Mutating an antibody Fv against a Clostridium DUF4363 family protein

Target, a DUF4363 family protein from Clostridium (possibly one domain of it): MTLGILYLVLIFIFFYYGKKNYLQKAKRINKNLEEFNLDILKTYNSLNLNNQSRLLNGLTDIESYYFNSIMDNSFPYSQNINKVQTYMFHLEEIMKKLKILKRKQIKEDSLNNKLSY

Starting Fv, with each chain numbered sequentially: VH: QVQLVQSGGEVKKPGASVKVSCKASGYTSTISDISWVRQAPGQGLEWMGWILPYDGVTKYAQKVQGRVSMTIDTHTSTANMELRSLRSDDTAVYYCAKIGSDDDSSGSLYAMGVWGQGTTVTVSS VL: DVVMTQSPLSLPVTLGQPASISCRSSQSLSTDFGDIYLSWFQQRPGQSPRRLIYKVSDRASGVPDRFSGSGSGTDFTLKISRVEAEDVGVYYCMQSYKGPYTFGGGTKVEIK

Predicted starting complex, target first:
Amino acid sequence: MTLGILYLVLIFIFFYYGKKNYLQKAKRINKNLEEFNLDILKTYNSLNLNNQSRLLNGLTDIESYYFNSIMDNSFPYSQNINKVQTYMFHLEEIMKKLKILKRKQIKEDSLNNKLSY
Amino acid sequence: QVQLVQSGGEVKKPGASVKVSCKASGYTSTISDISWVRQAPGQGLEWMGWILPYDGVTKYAQKVQGRVSMTIDTHTSTANMELRSLRSDDTAVYYCAKIGSDDDSSGSLYAMGVWGQGTTVTVSS
Amino acid sequence: DVVMTQSPLSLPVTLGQPASISCRSSQSLSTDFGDIYLSWFQQRPGQSPRRLIYKVSDRASGVPDRFSGSGSGTDFTLKISRVEAEDVGVYYCMQSYKGPYTFGGGTKVEIK
């Protein structure tokens, strides 16, 4: 009888901590997604107008949907891990494009400074 | 390995509506971004629109704008396309296609990697 | 809308010989970012389309290496290095950069 109660308690503890770990992982993923979207916004706002136009012309339709939702604060956040993985793929492509333009802008700014004696 | 299984063929009269379903099945069963493409008899492929999962956001081709509705039920992994006010030139095989890779890698999401078997819709008086 | 133009419309080929299919877009598909969203599909008689190539030159999973893609800007090519009997069908190019997504008119490959 006492061993049976001990097994039930151990089973409950495993399920409790398993559920707690899953909820903490989902919460961490959502926080990382929010921070990633803020980095997208910050990087975009650091571009000059010409490079901002280049980004917008270079986004696909689906990338444009997600990017515009960040810009107008309507991004469809979700705790469904499969949906978040789909978001992250598109968001990573947007950030890759932003980083390419940021590197180009740094080169442009460096050249202009050298020419402006 | 993901498969897309579509509903059976239908015969409709002009002015009616048709609803074609597309169910994702296989190892993951997760429905992803879906495009709908049709092919009139003896003709090429014509894109009709796409729908994003979980958002319900759609983009439709101009030719069918106003007559088409696309939905996804993420609980059943089923996409649906409804075409209203049918005309004889809507006679076609209708395909659903998953945007992106067929092997769950982060390949091109823009390339229609998995296609359904097709659903024949015949519109005749 | 981006218009995709394929040539030839019909391509009779001899088994074991190479085949080449051309696709031209009405506007450049190049961007500042390098990726070009141009795909090739095969439709065998009585079957659904099957993806062969995406991003101009990347082969889809399970596609034999006798299929290759190339091109940039407005001009793209699908090549079959040695045509086999199962390669009979209609081949389509497609752009998926901006909606509406558009297909070429198709190229029918037949064994002569």
């Amino acid at each position: 009888m006492t061993l049976g109660i001990l097994y039930l308690v151990l089973i409950f503890i495993f399920f409790y901590y398993g559920k707690k770990n899953y909820l903490q992982k989902a919460k961490r993923i959502n926080k990382n997604l929010e921070e990633f979207n803020l980095d997208i916004l910050k990087t975009y706002n650091s571009l000059n107008l010409n490079n901002q136009s280049r980004l917008l012309n270079g986004l696909t339709d689906i990338e444009s949907y997600y990017f515009n939702s960040i810009m107008d604060n309507s991004f469809p956040y979700s705790q469904n891990i499969n949906k978040v993985q789909t978001y992250m793929f598109h968001l990573e492509e947007i950030m890759k494009k932003l980083k390419i333009l940021k590197r180009k802008q740094i080169k442009e700014d460096s050249l202009n400074n050298k020419l402006s004696y | 390995q993901v498969q897309l299984v579509q509903s059976g063929g239908e015969v409709k009269k002009p002015g009616a509506s048709v609803k074609v379903s597309c169910k994702a099945s296989g190892y993951t069963s997760t429905i992803s971004d879906i495009s709908w493409v049709r092919q009139a008899p003896g003709q090429g492929l014509e894109w009709m629109g796409w729908i994003l999962p979980y958002d319900g956001v759609t983009k439709y081709a101009q030719k069918v704008q106003g007559r088409v509705s696309m939905t996804i039920d993420t609980h059943t992994s089923t996409a649906n396309m409804e075409l209203r006010s049918l005309r004889s030139d809507d006679t076609a095989v209708y395909y659903c296609a998953k945007i992106g890779s067929d092997d769950d890698s982060s390949g091109s999401l823009y390339a229609m990697g998995v296609w359904g078997q097709g659903t024949t819709v015949t519109v005749s008086s | 809308d981006v218009v995709m133009t394929q040539s030839p419309l019909s391509l009779p080929v001899t088994l074991g010989q190479p085949a080449s299919i051309s696709c031209r877009s009405s506007q450049s598909l190049s961007t500042d970012f390098g990726d070009i969203y141009l795909s090739w599909f095969q439709q065998r008689p009585g079957q659904s389309p099957r993806r062969l190539i995406y991003k101009v030159s990347d082969r889809a999973s399970g596609v034999p290496d006798r299929f290759s893609g190339s091109g940039s800007g407005t001009d793209f090519t699908l090549k079959i290095s040695r045509v086999e009997a199962e390669d009979v069908g209609v081949y389509y190019c497609m752009q998926s950069y901006k909606g509406p997504y558009t297909f070429g008119g198709g190229t029918k490959v037949e064994i002569k």

All structures and binding effects here, however plausible, are computed rather than measured.

Candidate 1 carries heavy Y54I, and the predicted hold on the target is essentially unchanged. In CDR-H2, the tyrosine packs against target K83 and makes a backbone hydrogen bond to it. Isoleucine instead lies against target Y65, Y66, P76 and Y87, while heavy D55 loses its contacts with Y65, Y66 and P76. Gains and losses seem to cancel, and the starting design remains the reference.

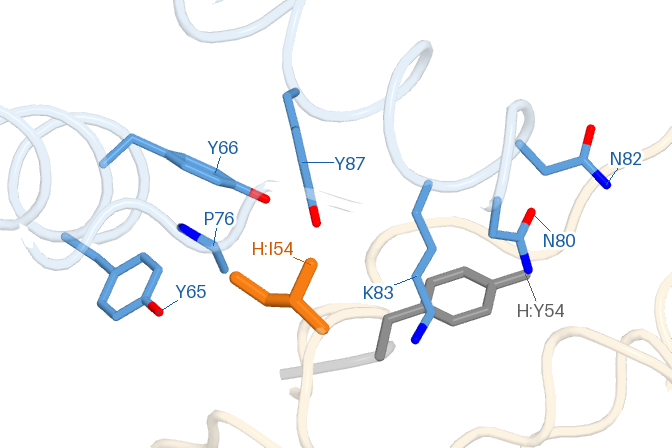
Heavy Y54I near target Y65, Y66, P76, K83 and Y87, with the old side chain gray, the new one orange and target residues blue. Here and below, any dashes link polar atoms that lie close in one sampled model; the text counts only contacts that most of the models share.

For candidate 2, light Y97L, the predicted binding verdict is neutral. This CDR-L3 tyrosine hydrogen-bonds to the backbone of target N57 and rests on G58. Leucine packs on target T60 and forms a backbone-to-backbone bond with D61, while light K98 loses its bond to target L59. It looks like an even exchange, and the mutation is not kept.

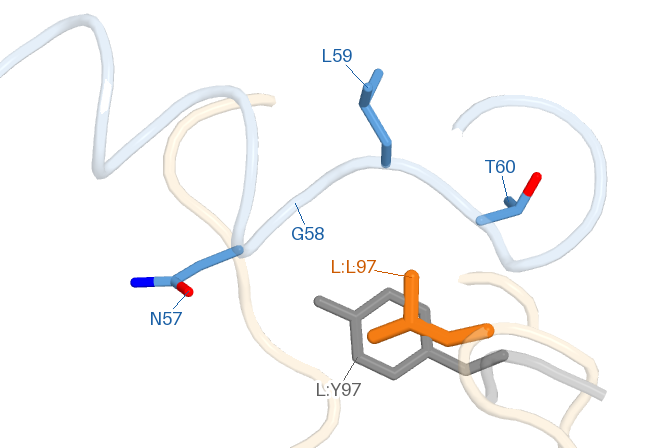
Light Y97L beside target N57, G58, L59 and T60.

Candidate 3 combines heavy A111G, light T31I and light Y97L: predicted binding improves over the reference. Light L97 repeats its contacts with target T60 and D61. In CDR-L1, light I31 covers target G58, where threonine had no steady contact; a glycine leaves room for a nonpolar side chain to approach closely. Heavy 111, in CDR-H3, has no stable contact in either form. Since light Y97L alone is neutral, the gain probably needs at least one of the others. All three enter the reference.

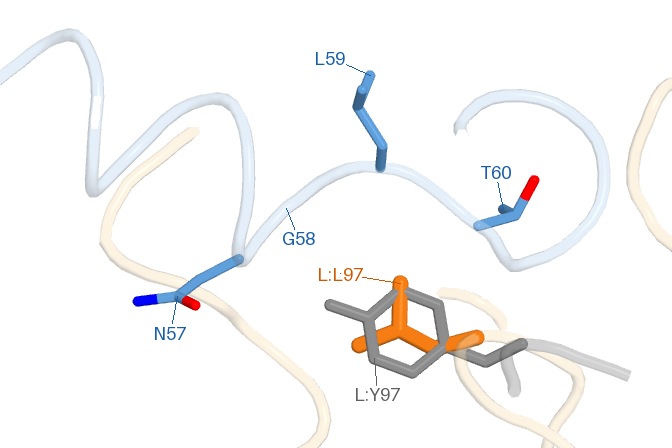
Light Y97L with target N57, G58, L59 and T60.

With heavy Y54D, heavy G107M, light F33G and light K98M in candidate 4, the predicted hold loosens sharply. No reliable pose emerges, so only the old contacts can be read. Light F33 packs against target G58, K97, I100 and L101, heavy Y54 against N82, K83 and T86, and light K98 bonds to the L59 backbone. Heavy G107 only grazes target F89. Removing both aromatic rings is a plausible cause, though no mutation is isolated. None is kept.

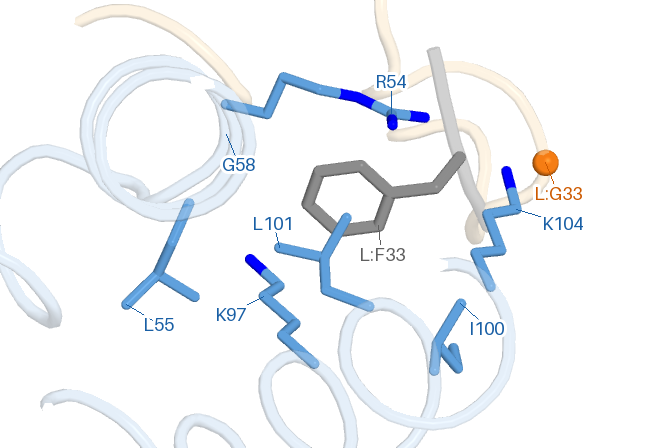
Light F33G laid onto the reference pose, with target L55, G58, K97, I100 and L101.

Looking at heavy V57G, candidate 5, the predicted verdict is favorable. The CDR-H2 valine packs on target Y65, which glycine hardly reaches. Heavy W50 now packs on Y65 and hydrogen-bonds to target D61, and heavy Y54 bonds to the backbone of target P76. Removing the side chain may let its neighbors settle closer, outweighing losses such as the light G99 bond to D61. This becomes the reference.

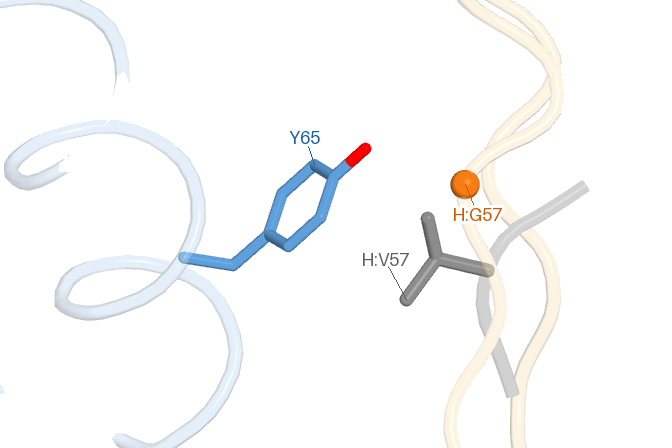
Heavy V57G next to target Y65.

Candidate 6, heavy Y54I on this new background: predicted binding holds steady. Isoleucine keeps the tyrosine's packing on target Y66, P76, K83 and Y87, but gives up V84 and the hydrogen bond to P76. Nonpolar bulk appears to matter more here than the hydroxyl. The reference stays.

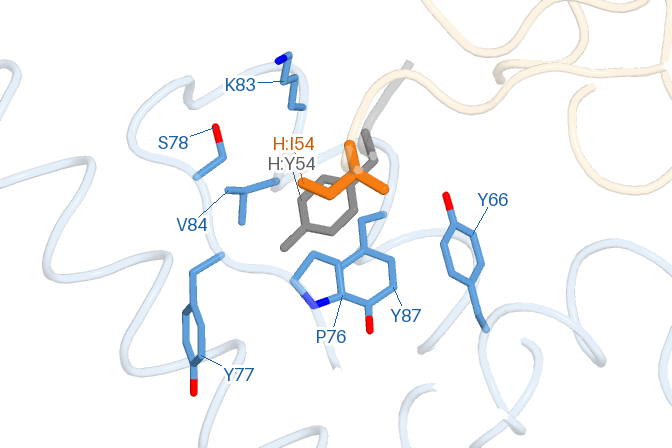
Heavy Y54I among target Y66, P76, K83, V84 and Y87.

With heavy I31P, Y54I, K59R and I99H in candidate 7, the modelled hold tightens. In CDR-H1, heavy 31 goes from no steady contact to packing on target N82 and K83, with a backbone hydrogen bond to T86. Heavy I54 fills the same patch as the tyrosine, without its bond to P76. Heavy R59 preserves the salt bridge to target D61, and heavy H99 has less contact with target I62 than isoleucine did. Proline may steady its loop against the target, but credit belongs to the set, and all four are carried forward.

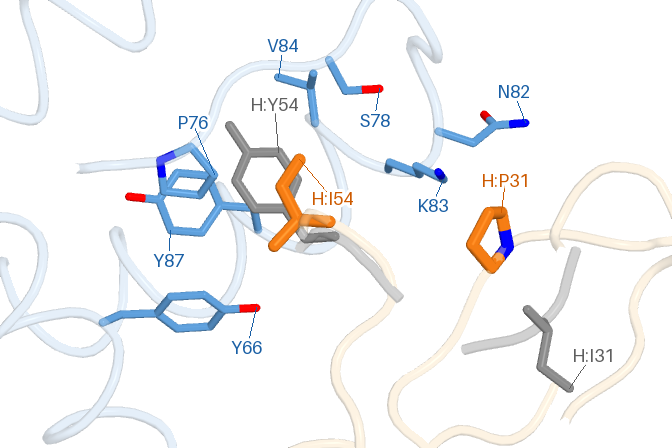
Heavy Y54I and I31P with target Y66, P76, N82, K83, V84 and Y87.

For candidate 8, heavy L52N, the predicted verdict is strongly unfavorable. The CDR-H2 leucine sits against target I62, Y65 and Y66, and with asparagine the complex has no dependable pose. A polar amide is probably a poor match for this aliphatic and aromatic surface. Leucine stays.

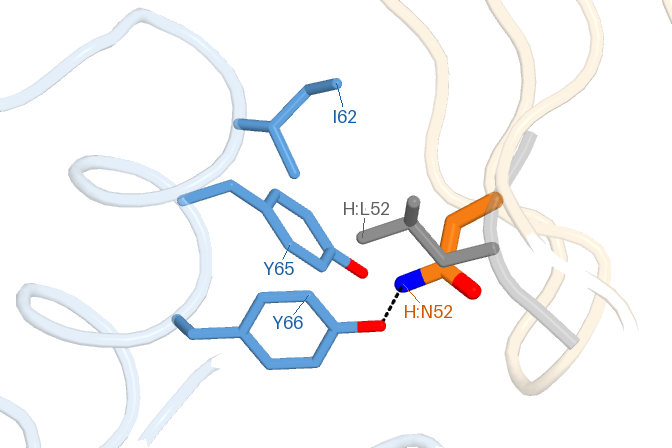
Heavy L52N near target I62, Y65 and Y66.

Candidate 9 brings heavy T30P, heavy L52M, light D32F and light G99K: predicted binding deteriorates steeply. Again the pose is uncertain. In the reference, light D32 forms a salt bridge with target R54, which phenylalanine cannot make, and a backbone bond to K104. Heavy L52 covers target I62, Y65 and Y66, heavy T30 touches N82, and light G99 brushes D61. Any of the changes could contribute, and all are dropped.

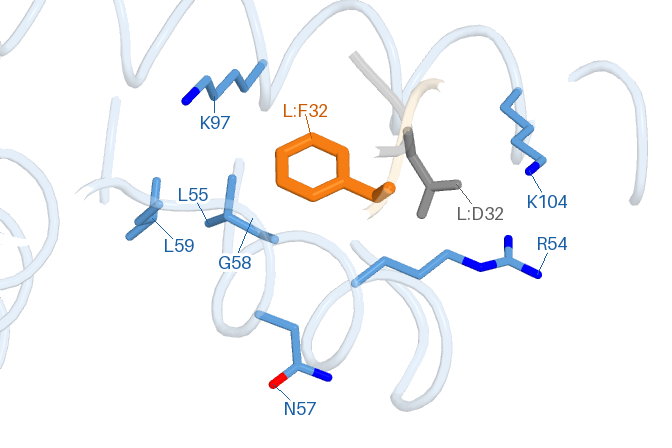
Light D32F with target R54, K104 and their neighbors.

With heavy M112L in candidate 10, the predicted hold stays about the same. Neither side chain makes steady target contact from this CDR-H3 position. Some light-chain interactions disappear, including the bridge from light D35 to target K96, without evident cost. The reference is unchanged.

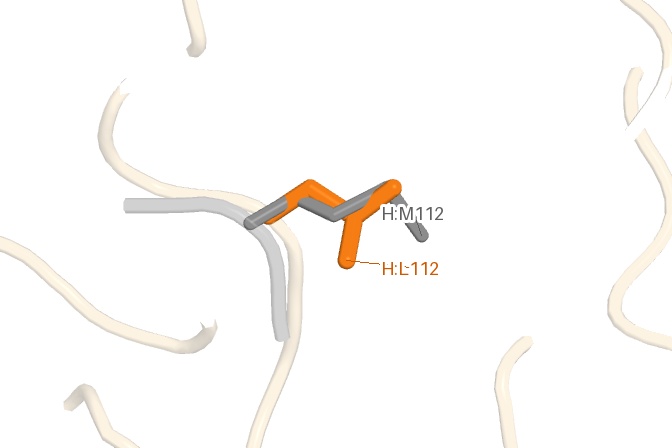
Heavy M112L, with no target residue near enough to draw.

Looking at light D32E, candidate 11, the computed verdict is neutral. Glutamate keeps the salt bridge to target R54 and adds one to K104, but loses the packing on R54 and the backbone bond to K104. Either acid seems to suit this basic patch, and aspartate is retained.

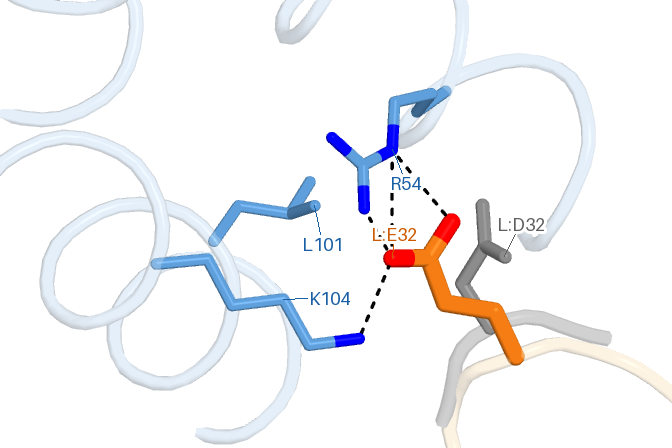
Light D32E near target R54, L101 and K104.

Candidate 12, heavy D33A, P53I and R59K: predicted binding falls below the reference. Alanine gives up the CDR-H1 hydrogen bond to target H90, isoleucine loses the proline's light touch on target K83, and lysine still pairs with target D61. Heavy P31 also shifts from target N82, K83 and T86 to F89. With the charge pair intact, disruption around CDR-H1 is the likelier explanation, though unproven. The set is dropped.

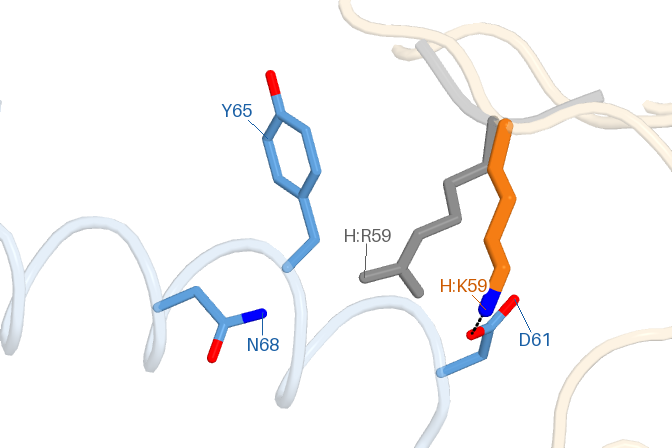
Heavy R59K with target D61, Y65 and N68.

With light Y101D in candidate 13, the predicted hold loosens greatly. The CDR-L3 tyrosine only skims target D61 and I62, and aspartate makes no steady contact. Light L97 also loses its backbone bond to D61. These small changes hardly explain so large an effect; repulsion from D61 or lost support for nearby loops may contribute. Tyrosine stays.

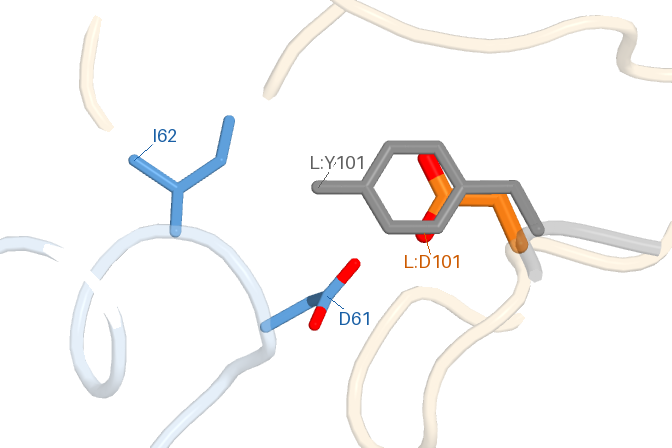
Light Y101D beside target D61 and I62.

For candidate 14, heavy L52M on its own, the predicted verdict is strongly unfavorable. Methionine keeps target Y66 but loses I62 and Y65. Heavy I54 also loses target Y66 and V84, and heavy L109 loses F89. Taken with the asparagine result, this suggests the site needs leucine's branched shape as well as its nonpolar character. This mutation could by itself account for candidate 9, and it is not kept.

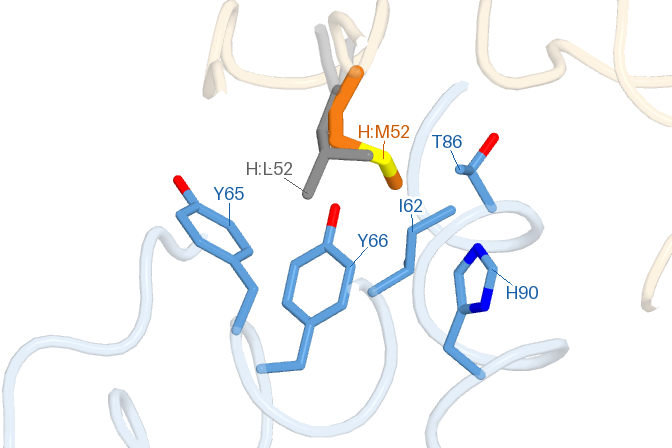
Heavy L52M with target I62, Y65 and Y66.

Candidate 15 carries heavy P31H, heavy W50F, heavy S105I and light Y37T: predicted binding drops far below the reference. Heavy H31 adds hydrogen bonds to target N80 and N82, and heavy I105 packs on target F89, which serine only grazed. However, heavy F50 loses target Y65 and the tryptophan's bond to D61, while light T37 loses the bond to target K97 and most contact with T60. The new contacts apparently cannot offset shrinking both aromatics, though the effects are not separated. None is adopted.

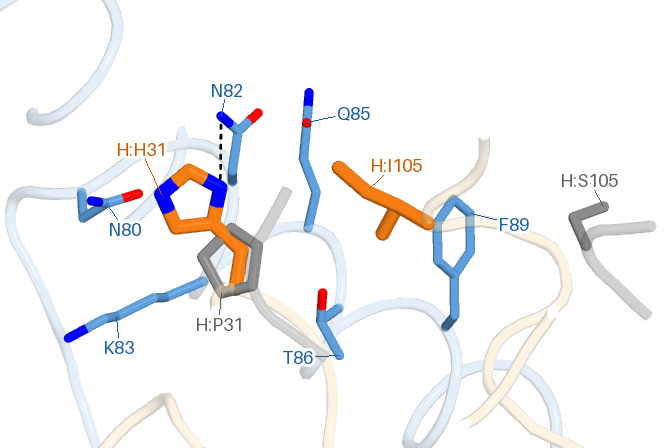
Heavy P31H and S105I with target N80, N82, K83, T86 and F89.

With heavy D55S in candidate 16, the modelled hold loosens. Serine keeps the hydrogen bond to target Y65 and the contact with P76, and adds packing on Y65. Yet heavy I54 loses target Y66 and P76, and heavy P31 loses N82. Aspartate may help position CDR-H2 for its neighbor, and it stays.

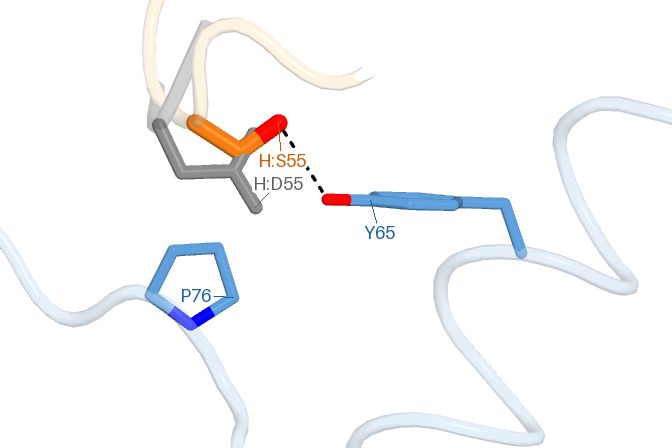
Heavy D55S beside target Y65 and P76.

Looking at light K98S, candidate 17, the predicted verdict is unfavorable. Lysine hydrogen-bonds to the backbone of target N57, while serine makes no steady contact, perhaps for lack of reach. That bond also disappears harmlessly in candidate 10, so it is at most part of the explanation; heavy L109 additionally loses target F89 here. Lysine stays.

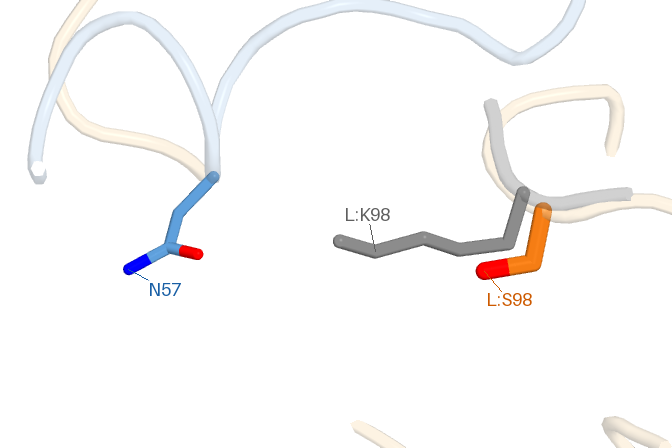
Light K98S near target N57.

The best design is candidate 7, with heavy I31P, Y54I, V57G, K59R, I99H and A111G, and light T31I and Y97L. It is predicted to bind far better than the start, with moderate confidence in the interface.

Final sequence: VH: QVQLVQSGGEVKKPGASVKVSCKASGYTSTPSDISWVRQAPGQGLEWMGWILPIDGGTRYAQKVQGRVSMTIDTHTSTANMELRSLRSDDTAVYYCAKHGSDDDSSGSLYGMGVWGQGTTVTVSS VL: DVVMTQSPLSLPVTLGQPASISCRSSQSLSIDFGDIYLSWFQQRPGQSPRRLIYKVSDRASGVPDRFSGSGSGTDFTLKISRVEAEDVGVYYCMQSLKGPYTFGGGTKVEIK

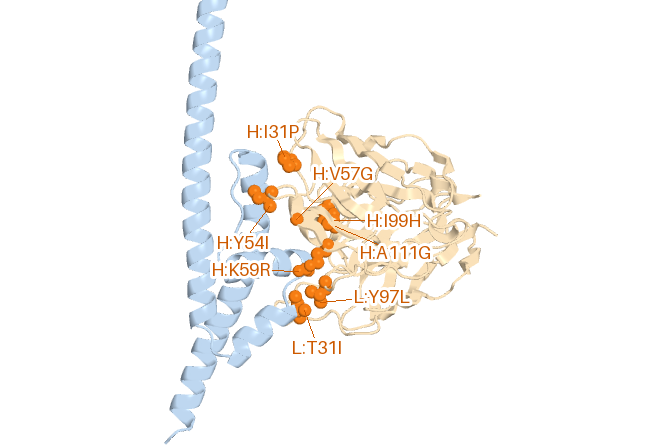
The final complex, with the target pale blue, the binder pale orange and side chains that differ from the start as orange spheres.

Against this target, the predictions favor nonpolar cover for I62, Y65, Y66 and the adjoining P76, V84 and Y87. Leucine at heavy 52 is the clearest requirement, while heavy 54 accepts isoleucine or tyrosine, and heavy 57 does better as glycine than valine. Heavy W50, light F33 and light Y37 supply broad aromatic contacts, and heavy P31 and light I31 add packing, though these are only varied in combination.

Around that core, the favored designs place a basic residue at heavy 59 for target D61, an acid at light 32 for target R54 and K104, and aspartate at heavy 33 for target H90, and they retain heavy D55 and light K98. The predictions argue against asparagine or methionine at heavy 52, aspartate at light 101, serine at heavy 55 or light 98, and stripping back several interface aromatics at once.